# An antibody Fv against a TusA family sulfurtransferase

The target is a sulfurtransferase of the TusA family, a group of small sulfur-carrying proteins. Its binding site comprises a cysteine and a proline in a loop, the helix that follows them, and a second helical stretch farther along the chain.

Target sequence: MEADQTLDAKGLQCPMPLVKAQKAIKKMKSGEILKIVTNDSGSYSDIPAWAKTTGNKLIERKEEEGMYIFWIQKS

Starting antibody Fv: VH: EVQLVQSGAEVKKPGSSVKVSCKASGGIFSYYGYSWVRQAPGQGLEWMGVIVPLLDLTNYAQKFQGRVTITADESTSTAYMELSSLRSEDTAVYYCARGLYPFWRGPLAYWGQGTLVTVSS VL: NFMLTQPHSVSESPGKTVTISCTRSSGSFGSKNAQWYQQRPGSAPTTVIYEASKRPSGVPDRFSGSIDSSSNSASLTISGLKTEDEADYYCQSNDPDTLIRVFGGGTKLTVL

Numbering is sequential along each chain. Binder residues are marked VH or VL, and unmarked residues belong to the target. All structures and binding effects are computed rather than measured. Each trial modifies the reference, the best design up to that point, and is compared with it.

## Contacts at K52, the C14 loop and the first helix

Trial 1 makes the substitution VL D97I in CDR-L3, where the aspartate rests against K52. With it, the binder is predicted to hold the target much as before, and the starting design remains the reference. Isoleucine also lies against K52, which suggests that this contact does not depend on a negative charge.

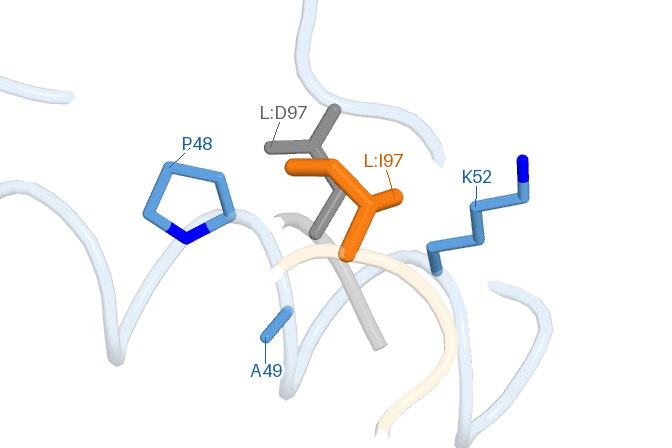
VL D97I is shown near P48, A49 and K52, with the old side chain in gray, the new one in orange and target residues in blue. In every panel, a dashed line is a polar contact in that particular model; the discussion ignores those that don't recur across predictions.

Trial 2 combines VH L54I in CDR-H2 with VH P102F in CDR-H3. The leucine touches V19, and the proline touches C14 and P15. In the prediction, the pair seems to help binding, and it becomes the reference. Both new residues keep the same partners, while VH L55 gains V19 and VH F103 trades P15 for D46. A better fit to this nonpolar patch is plausible, but neither substitution can be credited alone.

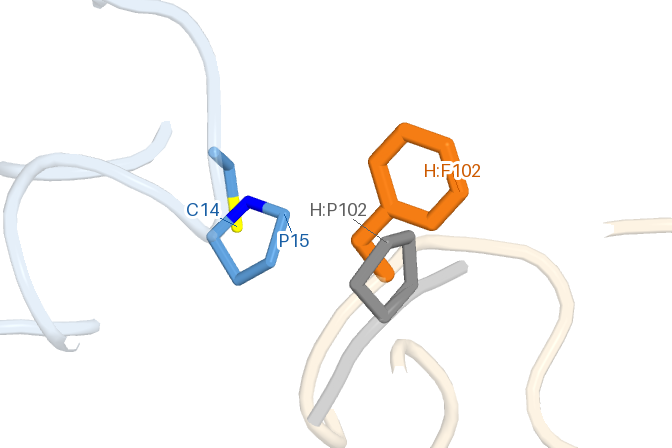
VH P102F is shown beside C14 and P15.

Trial 3 makes VH F102P and VH F103G, replacing one ring that touches C14 and P15 and another that touches L18, D46 and W50. The variant is expected to keep about the affinity of the reference, which stays in place. Proline retains C14, and glycine only grazes it. VH I54 now reaches P15 and VH W104 reaches L18, so other side chains may compensate for the missing rings.

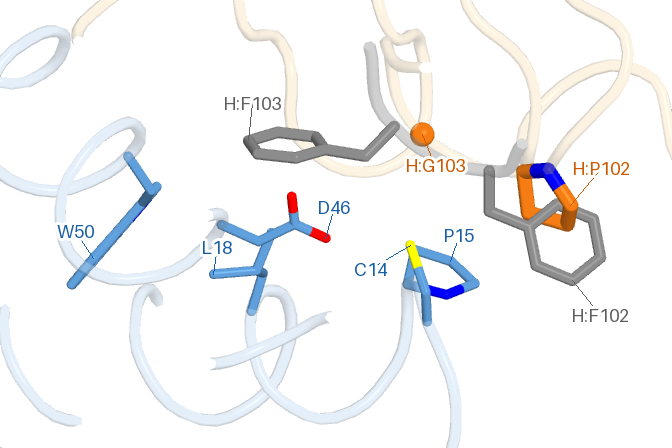
VH F102P and VH F103G are shown with C14, P15, L18, D46 and W50.

Trial 4 pairs VH I54L with VL D97I. The VH isoleucine touches V19, while the aspartate now only brushes P48, A49 and K52. With both changes, the modelled binder holds the target less tightly, and neither is kept. The new residues contact V19 and K52, respectively. VH D56 gains a hydrogen bond to Q22, but VH L55 leaves V19, and VH F103 and VH R105 lose packing against D46. Because VL D97I alone is neutral in the starting design, suspicion falls on the shape of VH residue 54.

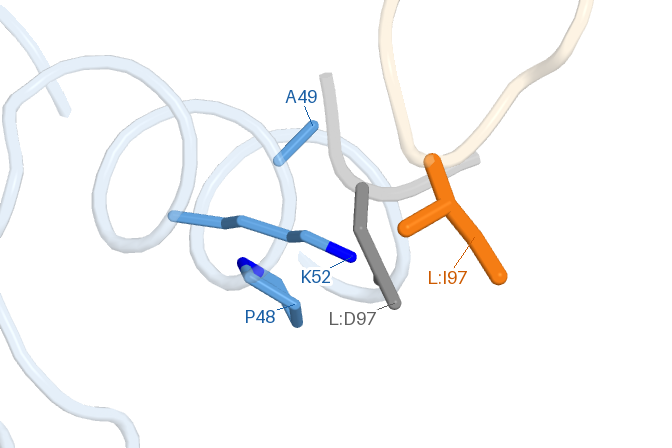
VL D97I is shown with P48, A49 and K52.

Trial 5 introduces VH L55F and VH N59Y in CDR-H2. The leucine touches L18, V19 and Q22 and hydrogen-bonds to Q22 through its backbone, while the asparagine touches T53. The pair seems to hurt predicted binding and is dropped. Phenylalanine meets Q22 and W50 but loses L18, V19 and the hydrogen bond, whereas tyrosine keeps T53. The phenyl ring may seat the loop poorly, although the two effects are not separated.

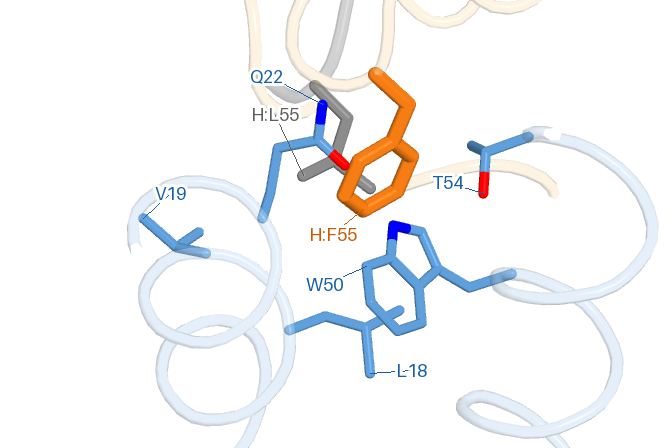
VH L55F is shown among L18, V19, Q22, W50 and T54.

## CDR-H3 between P15 and W50

Trial 6, VH F103Y, adds a hydroxyl to the ring that touches L18, D46 and W50. The variant is predicted to lose affinity and is set aside. Tyrosine lies against C14, P15 and L18 and hydrogen-bonds to the P15 backbone. That bond may not repay the cost of taking the hydroxyl out of water and repositioning the ring.

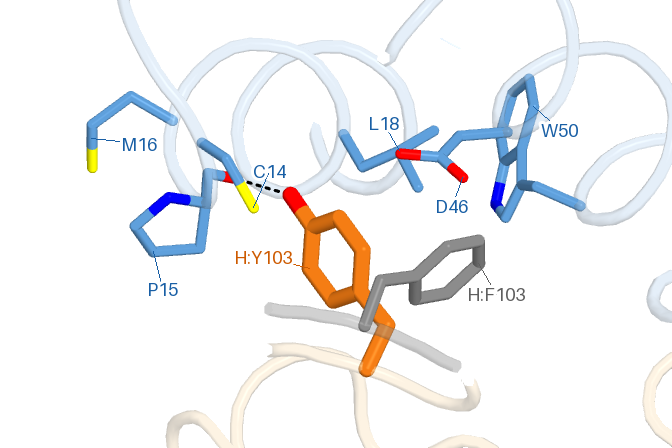
VH F103Y is shown with C14, P15, M16, L18, D46 and W50.

Trial 7, VH F103L, replaces the same ring beside L18, D46 and W50 with an aliphatic side chain. With leucine, the binder is expected to hold the target more tightly, and this variant becomes the reference. Leucine settles on C14 and P15, and VH W104 gains L18, although VH R105 loses packing against D46. The smaller hydrophobic residue probably covers the target loop while leaving room for the tryptophan.

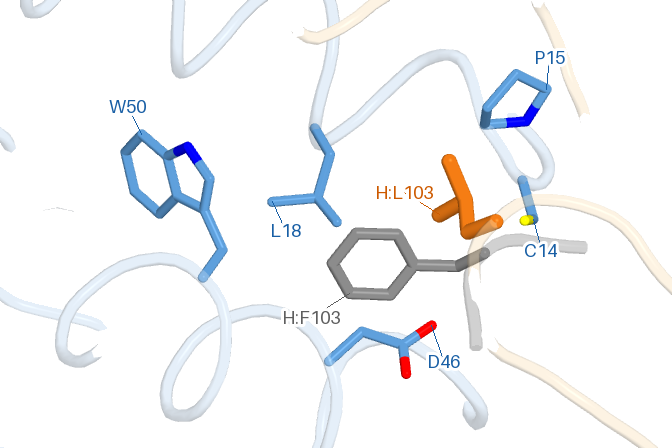
VH F103L is shown with C14, P15, L18, D46 and W50.

Trial 8, VH W104N, replaces that tryptophan, which spans L18, D46, A49 and W50. In the model, this seems to hurt binding severely, so tryptophan stays. Asparagine finds no lasting contact, although VH L103 picks up L18. A short polar side chain apparently cannot replace the broad indole surface that bridges the two helices.

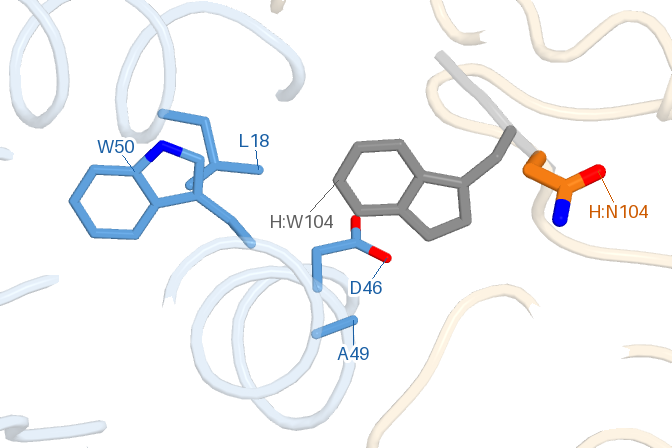
VH W104N is shown with L18, D46, A49 and W50.

## CDR-L3 and CDR-H2 along K52 and T53

Trial 9 combines VH A109D, at a CDR-H3 position without persistent target contact, and VL T98N, where threonine touches K52. The variant is computed to lose affinity and is not retained. Neither new residue engages the target, and the binder shifts: VH Y31 moves from P15 to M16 and V19, and VH L55 loses L18 and its hydrogen bond to Q22. An indirect effect on loop shape is possible, but the contacts do not reveal which substitution is responsible.

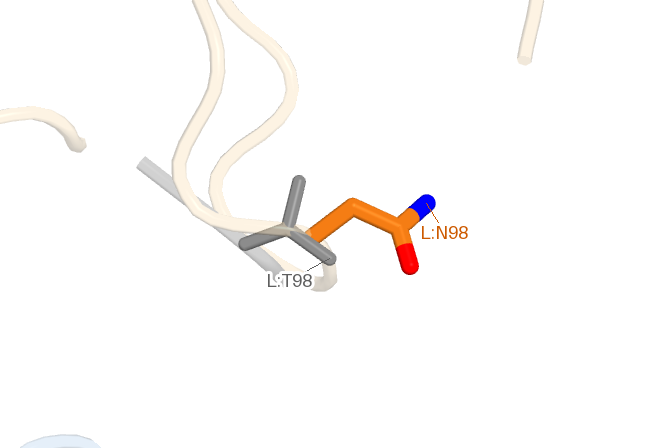
VL T98N is shown with the old binder superimposed on the new pose and no target residue close enough to draw.

Trial 10, VH T58S, removes a methyl group from a CDR-H2 residue that only skims T53. With serine, predicted binding is much as before, and the reference is unchanged. Serine makes no stable contact, while VH L57 gains T54. The methyl group appears to contribute little.

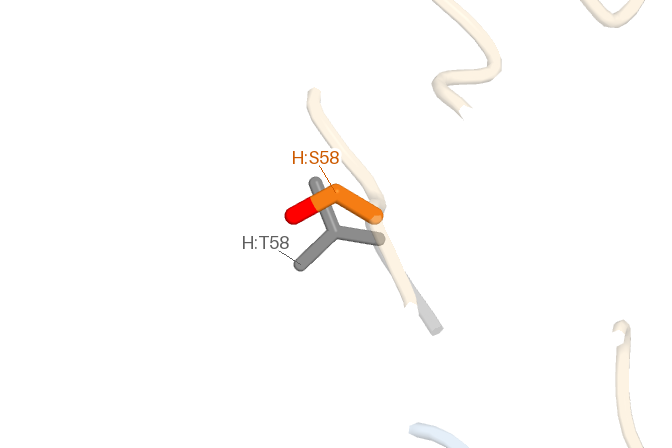
VH T58S is shown with no target residue close enough to draw.

Trial 11 joins VH I54V with VL L99I, at positions touching V19 and T53, respectively. Together they seem to help modelled binding, and both enter the reference. Valine keeps V19, and the VL isoleucine covers A49 as well as T53, while VH L55 loses packing against Q22. Wider coverage of the second helix could explain the gain, though the valine may also contribute.

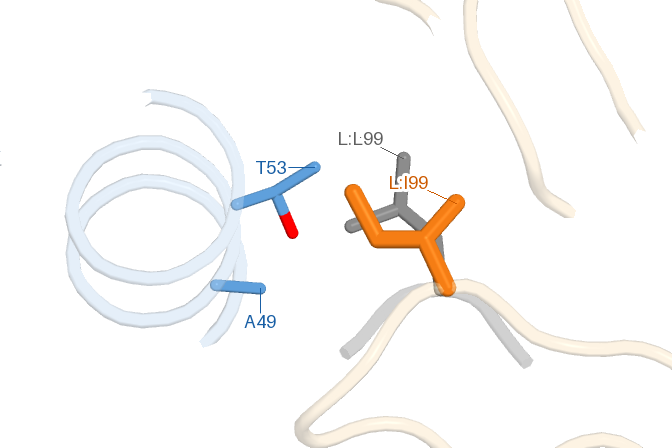
VL L99I is shown beside A49 and T53.

Trial 12, VL I99N, puts an amide in place of the side chain touching A49 and T53. The variant is expected to lose affinity, so isoleucine stays. Asparagine makes only a glancing contact with A49, although VH W104 gains A49 and VL D97 gains K52. The methyl groups of A49 and T53 probably suit a nonpolar partner better.

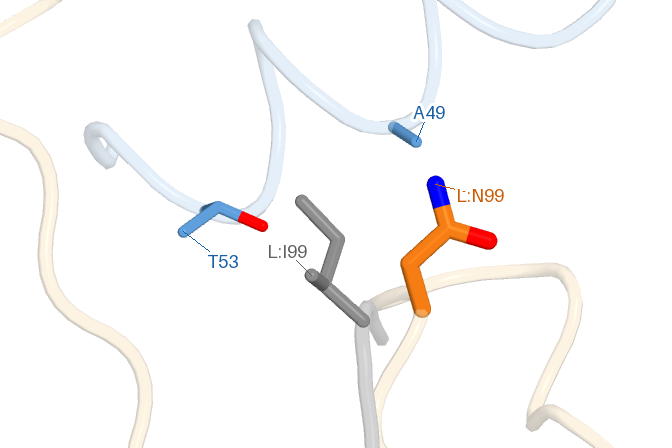
VL I99N is shown beside A49 and T53.

## The VH loops from P15 to T53

Trial 13, VH Y31F, removes the hydroxyl from a CDR-H1 ring resting on P15. With phenylalanine, the binder is predicted to hold the target about as well, and the reference keeps tyrosine. The P15 contact persists, suggesting that the ring supplies it without help from the hydroxyl.

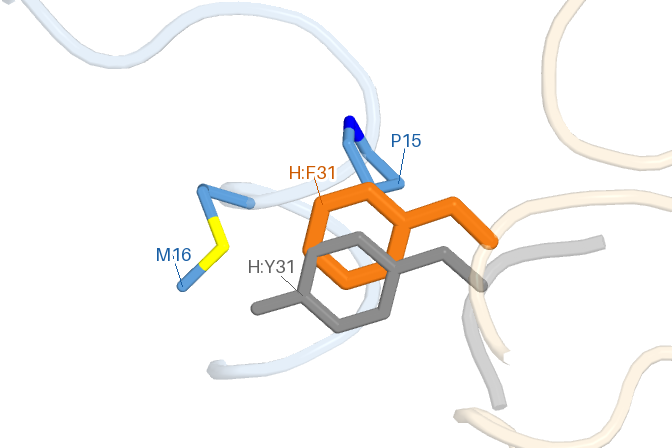
VH Y31F is shown beside P15 and M16.

Trial 14 combines VH L57V and VH L103D. The first leucine touches T53, and the second touches C14 and P15. The pair seems to hurt computed binding greatly and is discarded. Valine keeps T53, but aspartate gives up the loop contacts and sits near the similarly charged D46. VH N59 also loses T53, and VH D56 replaces VH L55 as a hydrogen-bond partner of Q22. Charge repulsion and lost nonpolar packing are likely causes, though the valine's share is unknown.

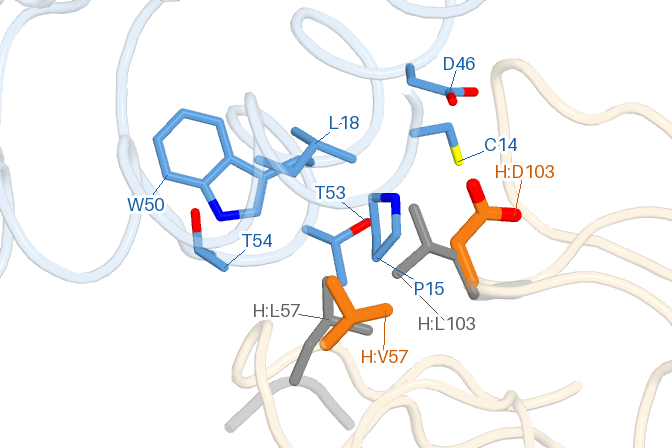
VH L103D and VH L57V are shown with C14, P15, L18, D46, W50, T53 and T54.

## The surface around A49 and W50

Trial 15, VL P96Y, replaces a CDR-L3 proline that lightly brushes A49. The variant is predicted to gain affinity and becomes the reference. Tyrosine likewise makes only marginal contact with A49, while VH L55 gains W50. The local contacts do not explain the improvement, which may arise from freeing the loop backbone of proline's constraint.

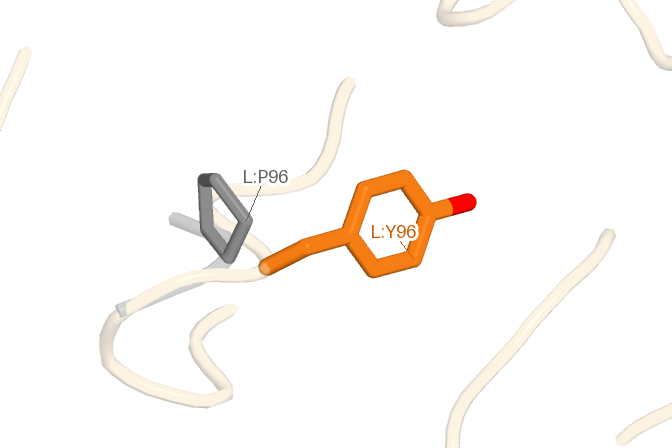
VL P96Y is shown with no target residue close enough to draw.

Trial 16, VH L55W, enlarges the residue that touches L18 and W50 and hydrogen-bonds to Q22 through its backbone. With tryptophan, the binder is expected to hold the target far less tightly, so leucine stays. The prediction yields no reliable placement from which to read new contacts. The indole may be too large for this space, consistent with the decline when phenylalanine occupies it in trial 5.

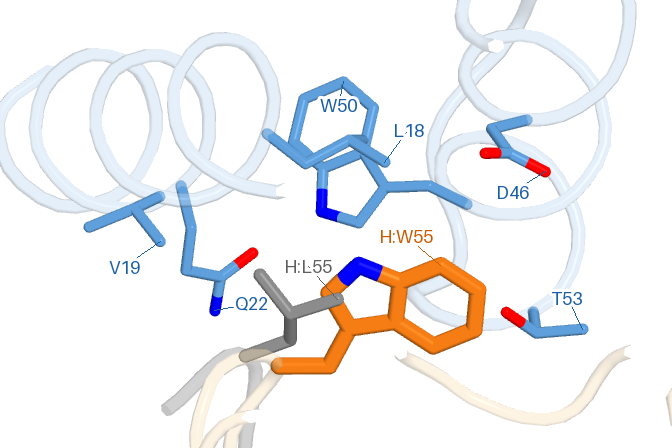
VH L55W is shown with L18, V19, Q22, D46, W50 and T53.

Trial 17, VL I99W, replaces the isoleucine lying across A49 and T53. This seems to hurt predicted binding severely and is not kept. Tryptophan touches A49 and W50 but leaves T53. VH L55 and VH L57 both lose W50, and VH L57 also loses T53, suggesting that the large ring crowds CDR-H2 away from the helix.

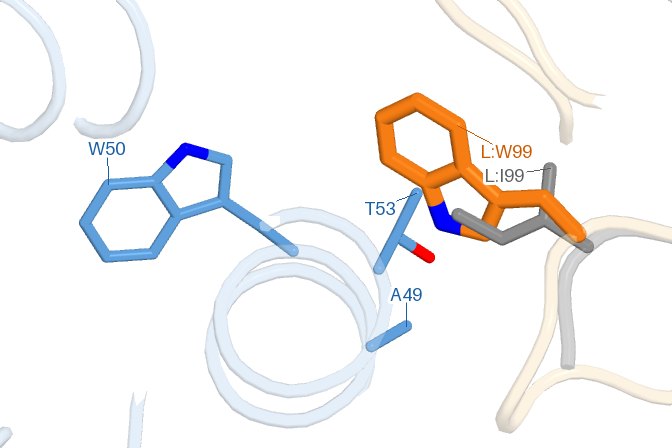
VL I99W is shown with A49, W50 and T53.

Trial 18 combines VH F102R with VL I99W. The phenylalanine touches C14 and P15, and the isoleucine touches A49 and T53. The variant is computed to lose affinity, and the reference stands. Arginine contacts C14 and hydrogen-bonds to its backbone but loses P15. Tryptophan touches only T53, and CDR-H2 loses the same contacts as in trial 17. The decline is smaller than with VL I99W alone, so arginine appears to compensate partly in this setting, perhaps through its hydrogen bond.

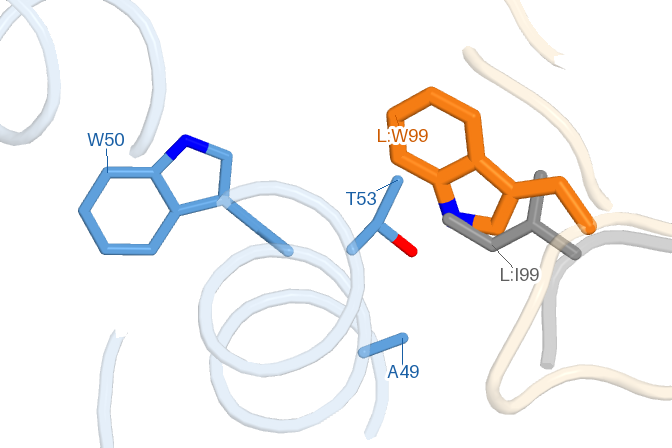
VL I99W in the double variant is shown with A49, W50 and T53.

## The interface as a whole

The best design is the variant from trial 15. It differs from the start by VH L54V, VH P102F, VH F103L, VL P96Y and VL L99I. Its predicted binding is far better than that of the starting design, and its interface is modelled with confidence.

Final antibody Fv: VH: EVQLVQSGAEVKKPGSSVKVSCKASGGIFSYYGYSWVRQAPGQGLEWMGVIVPVLDLTNYAQKFQGRVTITADESTSTAYMELSSLRSEDTAVYYCARGLYFLWRGPLAYWGQGTLVTVSS VL: NFMLTQPHSVSESPGKTVTISCTRSSGSFGSKNAQWYQQRPGSAPTTVIYEASKRPSGVPDRFSGSIDSSSNSASLTISGLKTEDEADYYCQSNDYDTIIRVFGGGTKLTVL

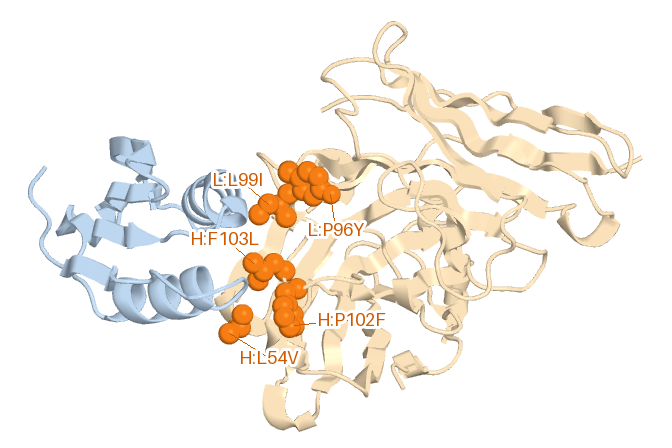
The final complex is shown with the target in pale blue, the binder in pale orange and the side chains that differ from the start as orange spheres.

The predictions favor a largely nonpolar binding surface with carefully sized side chains. In CDR-H3, they favor tryptophan at VH 104, against D46 and W50, and leucine at VH 103, which covers C14 and P15 together with VH F102. Either tyrosine or phenylalanine at VH 31 serves beside P15. The polar contacts of the best design come from VH R105, which forms a salt bridge with D46 and a hydrogen bond with S45, and from the VH L55 backbone, which bonds to Q22.

Along the helices, the predictions favor compact aliphatic residues: valine at VH 54 against V19, leucine at VH 55 against L18 and W50, and isoleucine at VL 99 across A49 and T53. VH L57 and VH N59 complete the cover around T53. Tyrosine is preferred to proline at VL 96 despite making little direct contact.

The changes to avoid are bulky rings at VH 55 or VL 99, short polar replacements at VH 104 or VL 99, and tyrosine at VH 103. A negative charge at VH 103, close to D46, is probably unfavorable as well.